The starting design was a nanobody modelled against the bacterial sulfur reduction protein DsrE, with all three of its binding loops (CDRs) on the target.

Target sequence: MLNDQKKLGLMVSVSPDKPGFAQALTQAEKALANGDKVYLYCIDDAVEGLSDSRLIKLKSNGLNLFGCAYSVRQRKLPLNDSAIFTGLSVLSDIMADTDRFESFN

Starting nanobody: EVQLVESGGGLVQPGGSLTLSCAASGFTDRIDMMAWYRQAPGKKRELVAGITDDGEALYADSVKGRFTISRDNAKNSVYLQMNSLRAEDTAVYYCAARTVKIGGRLEQIQYWGQGTLVTVSS

Computed backbone of the complex, before any changes:
């Protein structure tokens, strides 16, 4: 039995209409399909995409979705239940505890 | 043993002020957010204010400008200064602490205090 599950950390800093956002979601989708655990952290403009239907679908498929509390407050965005709103300490934990970490700016 | 101990609730007139306090003990993991929730009779429990371990505060629109959340990370304590209280602020207020661990599998755990009653009436 293969139990070598990988952990992928992704940080996204661009709004949902930018290529980097779509690129991060493609990586998340591939990793989830491969049985990996995926932790995606939205910061800066990417917090505008926390209600994006593509991210919501990925969350239903097992994506662990995080949003920067500072970025959300600065943009006066509504809180929702689909993401874990955090400070930067959780981002640091994702960077330290995943097997691979990639940022999309 | 994890505990959250609340204090500061009571009866106050409209326009008055109260400070709620909550001390957390027994935690071995970082508390990434401390928060106050409230529940009025017949209503769902709702977030009032939260503060991350790096000091970022978030507020419900209904309390923005009247309530201030603050946190002492060294003491694992959180405070809610409530000013300009209104009848609709009457509720049981709950302290909450959240831990998030990434290692192994994601573990998000929310811990709750017992609640403290705030009554705003003339």

All structures and changes in binding were predicted, not measured. Numbering runs sequentially along each chain, without an antibody scheme.

In CDR1, Arg30 formed a salt bridge with target Asp93. CDR2 lay against target Ala69, Tyr70, Arg73, Leu79 and Thr86, while CDR3 covered a largely hydrophobic patch including target Tyr39, Phe66 and Ile84.

The first mutant, Thr52Ser/Glu56Thr in CDR2, sent computed binding up sharply. Ser52 still rested on target Thr86, while Thr56 stayed against target Ala69 and Arg73 but gave up Tyr70 and the Arg73 salt bridge. Framework residues Tyr37 and Leu47 now reached target Asp81. The smaller side chains may have let the nanobody settle closer, though neither mutation was tested alone. This became the running best.

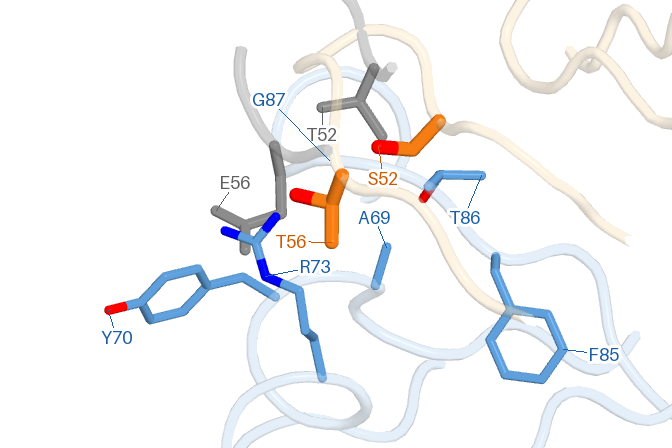
Thr52Ser/Glu56Thr near target Ala69, Arg73 and Thr86, with old side chains gray, new ones orange and target residues blue. In every panel, a dashed line is a polar contact in that particular model; some don't hold up in repeat predictions, and the text doesn't count them.

With Gly104Lys in CDR3, computed binding went down. Glycine had made no lasting contact, and lysine added a backbone hydrogen bond to target Lys37, so the contacts did not explain the decline. The loop may have needed glycine's flexibility.

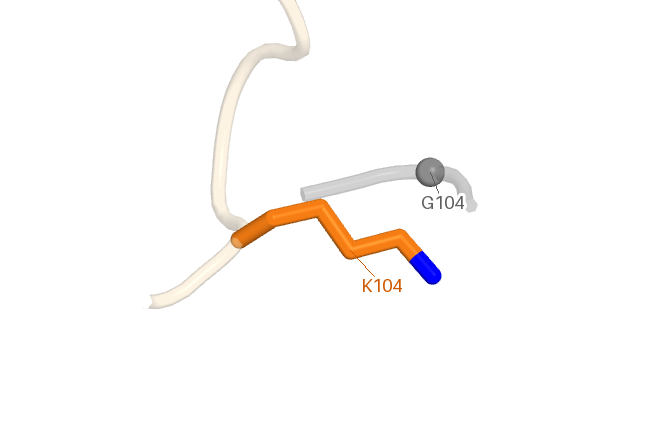
Gly104Lys, with the old binder laid onto the new pose and no target residue close enough to draw.

Gly50Phe in CDR2 left computed binding about level. The ring settled against target Leu79 and Phe85, but binder Leu58 lost target Ala69 and Phe85, and binder Tyr59 lost its backbone hydrogen bond to target Leu79. Gains and losses apparently cancelled, and the mutation was not kept.

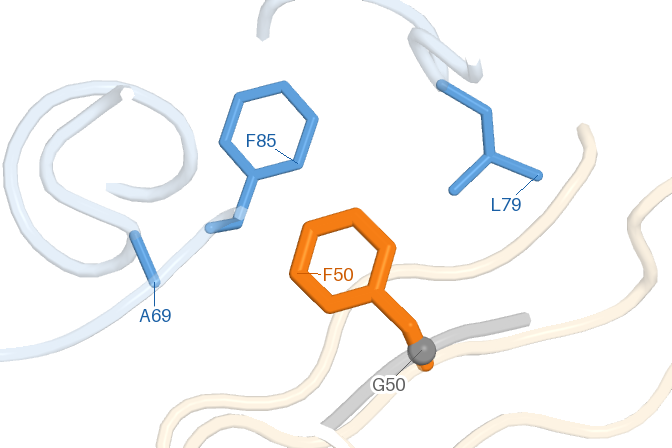
Gly50Phe beside target Ala69, Leu79 and Phe85.

The predicted effect of Leu106Lys in CDR3 was negative. Leucine had lain against target Tyr39, Asp93 and Asp97, whereas lysine found no stable partner despite those two acids. The site seemed to value nonpolar packing over an opposite charge.

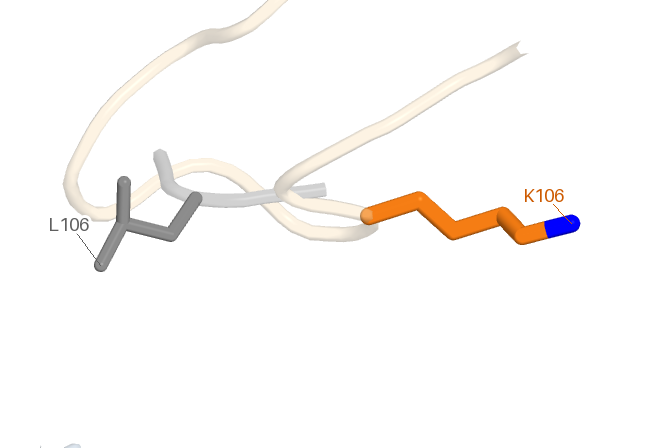
Leu106Lys, with the old binder overlaid on the new pose and no target residue within drawing range.

Thr56Phe/Leu58Tyr/Leu106Asn, spanning CDR2 and CDR3, drove computed binding far down. Phe56 traded target Ala69 and Arg73 for Tyr70, Tyr58 lost target Val72, Arg73 and Phe85, and Asn106 disengaged. The nanobody also shifted, perhaps because two rings crowded the target helix, but the loss could not be divided among the mutations.

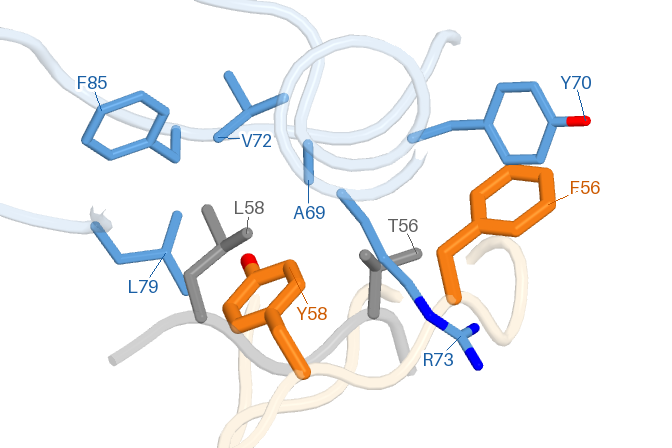
Thr56Phe and Leu58Tyr among target Ala69, Tyr70, Arg73 and Leu79.

For Asp32Ser/Lys101Pro, in CDR1 and CDR3, the predicted effect was strongly negative. Asp32 had leaned on target Val90, which serine only grazed. Lys101 had formed salt bridges with target Asp93 and Asp97, and proline made neither. Losing those charge pairs was a plausible cause, although the serine or a stiffer loop could have contributed.

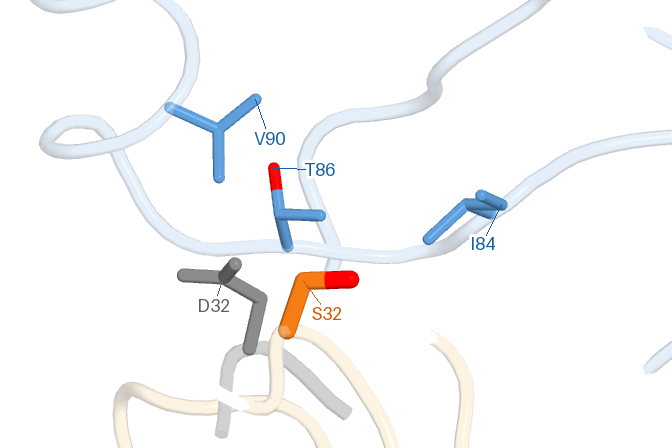
Asp32Ser near target Ile84, Thr86 and Val90.

Computed binding fell steeply with Arg30Asn/Ser52Arg/Asp53Asn, across CDR1 and CDR2. The original residues had supplied, respectively, the salt bridge to target Asp93, contact with target Thr86 and a hydrogen bond to the backbone of target Gly87. The mutant could not be placed reliably on the target, so its contacts offered no explanation.

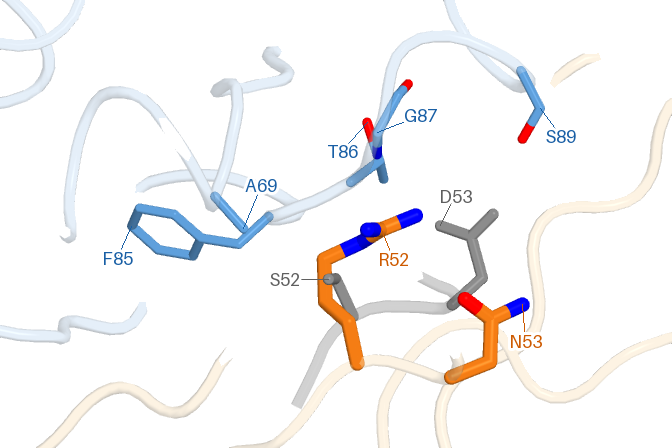
Ser52Arg and Asp53Asn with target Thr86, Gly87 and Ser89.

Asp32His in CDR1 lowered computed binding. Histidine still met target Val90, but binder Val100 lost its contact with that residue, and binder Arg30 lost its salt bridge to target Asp93. The ring may have displaced its neighbours, or the aspartate may have helped orient the arginine.

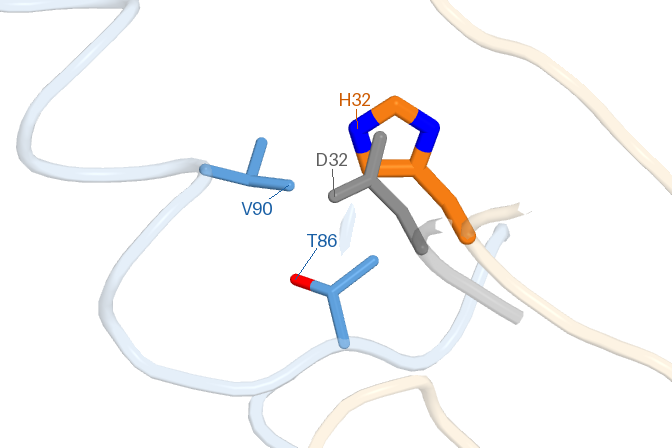
Asp32His next to target Thr86 and Val90.

Ser52Val in CDR2 had a negative predicted effect. Valine kept target Thr86 and added Ala69, yet binder Met33 left target Phe85, and the framework contacts with target Asp81 disappeared. Valine branches near the backbone, like the starting threonine, and those framework contacts were absent with both. This suggested that an unbranched residue fitted better here.

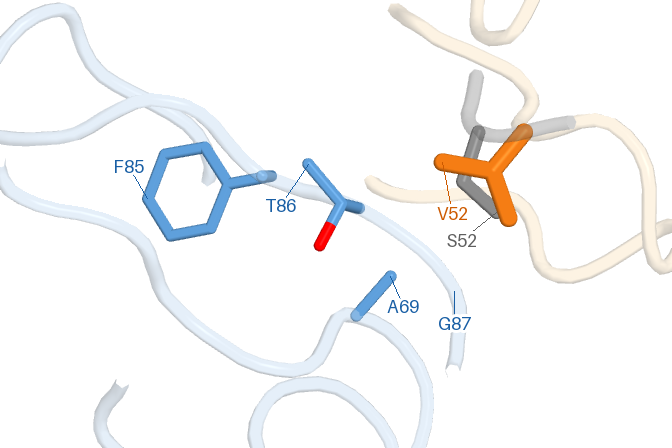
Ser52Val beside target Ala69, Phe85 and Thr86.

When Leu58Tyr was made alone in CDR2, computed binding went down by a wide margin. Leucine had nestled among target Ala69, Val72, Arg73, Leu79 and Phe85. Tyrosine retained only Leu79 of these, and the nanobody moved. This mostly hydrophobic site probably could not house a long, rigid ring with a polar tip.

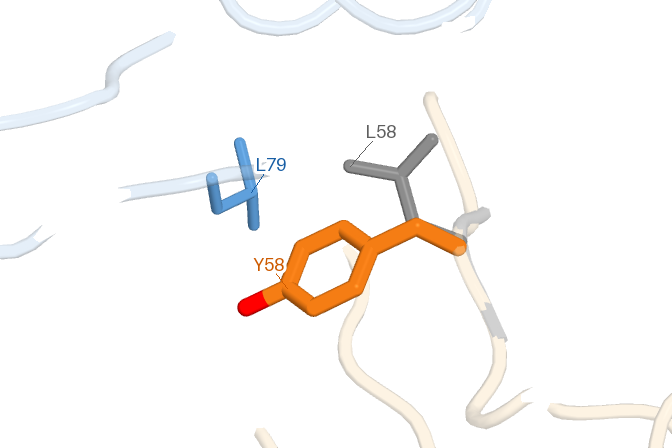
Leu58Tyr near target Leu79, with the old binder laid onto the new pose.

Arg30Tyr/Ala57Gln, in CDR1 and CDR2, brought computed binding down. Tyr30 kept neither arginine's contact with target Ser89 nor its salt bridge to target Asp93. Gln57 made a backbone hydrogen bond to target Arg73, which alanine had only brushed. The lost charge pair may have outweighed that gain.

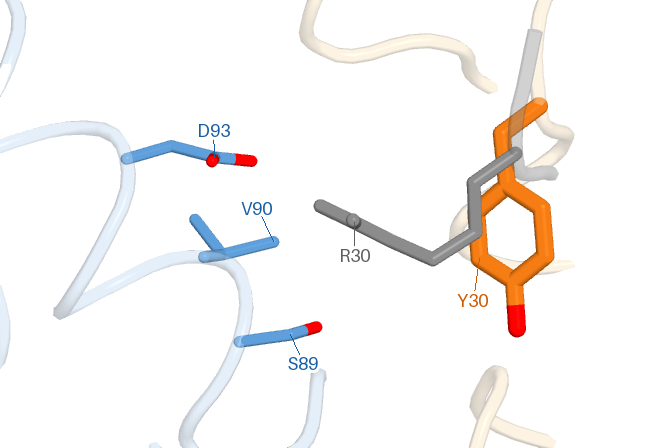
Arg30Tyr with target Ser89, Val90 and Asp93.

The CDR3 mutant Arg98His/Val100Trp had a roughly neutral predicted effect. Histidine rested on target Ile84, as arginine had. Val100 had touched target Phe66, Ile84 and Val90; tryptophan gave up Ile84 but added target Tyr39, Ile94 and a hydrogen bond to Asp93. The wider footprint brought no net advantage in this pairing, and the running best stood.

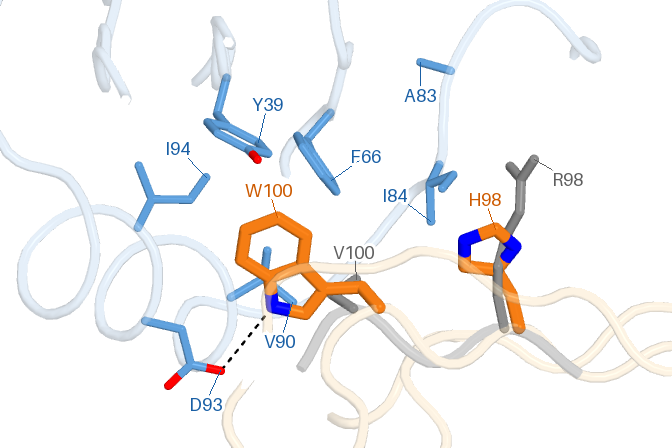
Arg98His/Val100Trp among target Tyr39, Phe66, Ile84, Val90 and Asp93.

Computed binding dropped with Leu58Phe/Arg98Tyr, in CDR2 and CDR3. Tyr98 preserved the contact with target Ile84, but Phe58 lost target Val72 and Arg73, and the adjacent binder Tyr59 lost its backbone hydrogen bond to target Leu79. The losses clustered around position 58, again suggesting that a ring fitted poorly there.

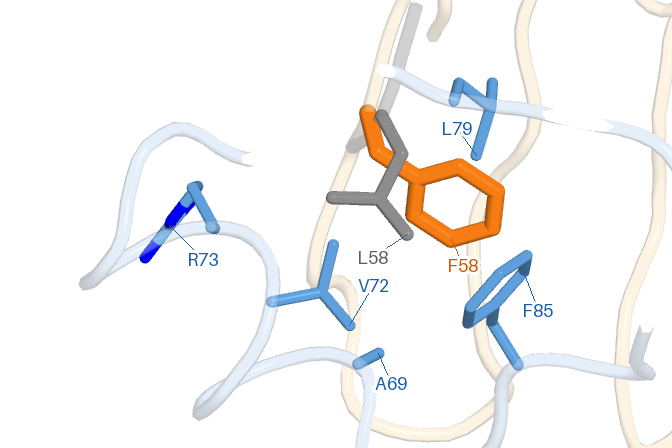
Leu58Phe among target Ala69, Val72, Arg73, Leu79 and Phe85.

With Gln108Pro in CDR3, computed binding went up. Glutamine had hydrogen-bonded to target Asn64 and lain against Phe66 and Ile84, whereas proline only skimmed those residues and target Tyr39. The contacts did not account for the gain. Because proline restricts the backbone, it may have held the loop in a suitable shape. This mutant became the running best.

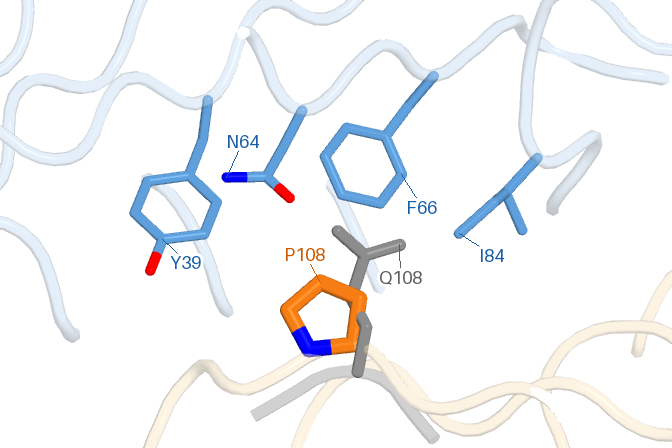
Gln108Pro near target Tyr39, Asn64, Phe66 and Ile84.

Ser52Tyr/Leu58Ile/Arg105Ile, in CDR2 and CDR3, had a large negative predicted effect. Tyr52 spread from target Thr86 onto Ala69 and Phe85, both former partners of binder Leu58, while Ile58 held only target Leu79. Position 105 had no lasting contact before or after. The pose shifted, plausibly because bulk at 52 and altered branching at 58 disturbed the fit of CDR2.

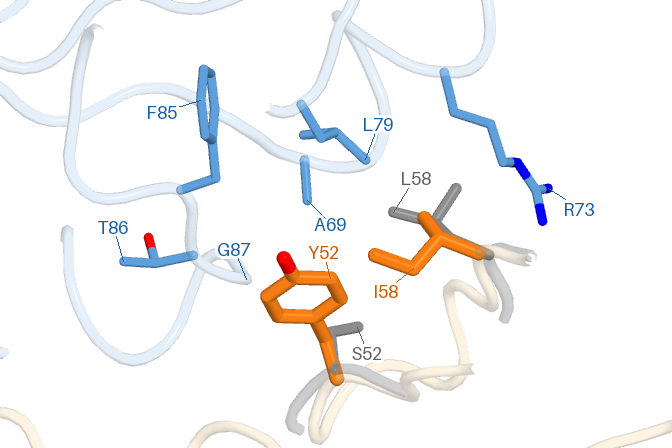
Ser52Tyr and Leu58Ile near target Ala69, Leu79, Phe85 and Thr86, with the old binder overlaid on the new pose.

For Arg98Tyr/Gly103Arg/Gln110Ala in CDR3, the predicted effect was positive. Tyr98 stayed on target Ile84 but gave up the salt bridge that arginine had made with target Asp81 in the running best. Positions 103 and 110 had no stable target contact in either form, while binder Pro108 settled onto target Asn64. These small changes did not clearly explain the gain, and all three mutations were carried forward together.

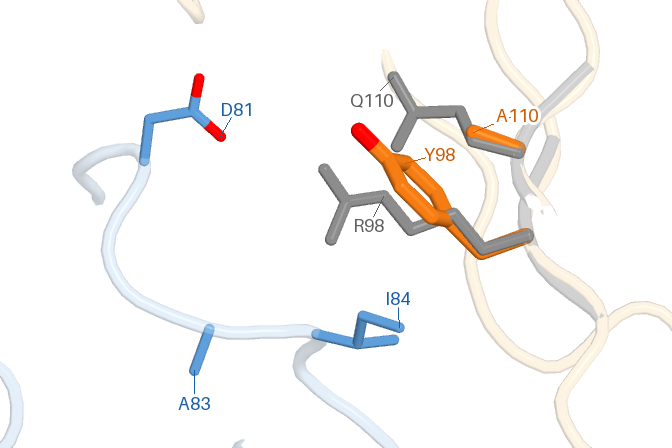
Arg98Tyr and Gln110Ala with target Asp81, Ala83 and Ile84.

That mutant was the best overall. It differed from the start by Thr52Ser/Glu56Thr/Arg98Tyr/Gly103Arg/Gln108Pro/Gln110Ala, its computed binding was far higher, and its interface was modelled with confidence.

Final nanobody: EVQLVESGGGLVQPGGSLTLSCAASGFTDRIDMMAWYRQAPGKKRELVAGISDDGTALYADSVKGRFTISRDNAKNSVYLQMNSLRAEDTAVYYCAAYTVKIRGRLEPIAYWGQGTLVTVSS

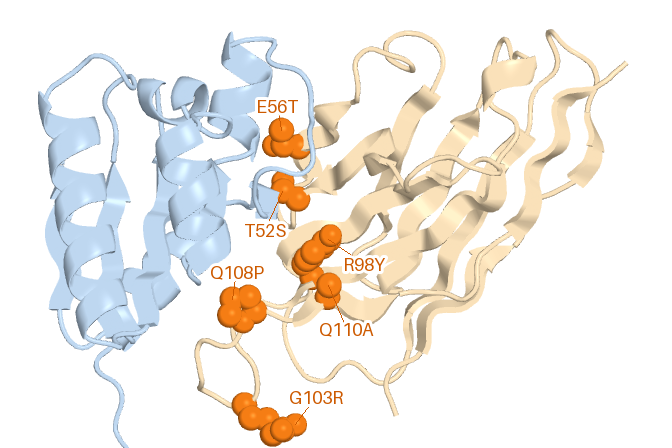
The final complex, with the target pale blue, the binder pale orange and side chains that differ from the start as orange spheres.

Against this target, the predictions favored an interface anchored by binder Leu58 among target Ala69, Val72, Arg73, Leu79 and Phe85. Beside it they preferred small side chains, serine at 52 and threonine at 56, with the framework reaching target Asp81. Facing the target's acidic Asp93 and Asp97, they favored the binder's positive Arg30 and Lys101, although these were only changed alongside other residues. Elsewhere on the binder, they preferred aspartate at 32, glycine at 104, nonpolar leucine at 106 and proline at 108, and tolerated several side chains at 98. The changes to avoid were rings at 58, branching or bulk at 52, polar residues at 106, and probably any removal of positive charge facing the acidic helix.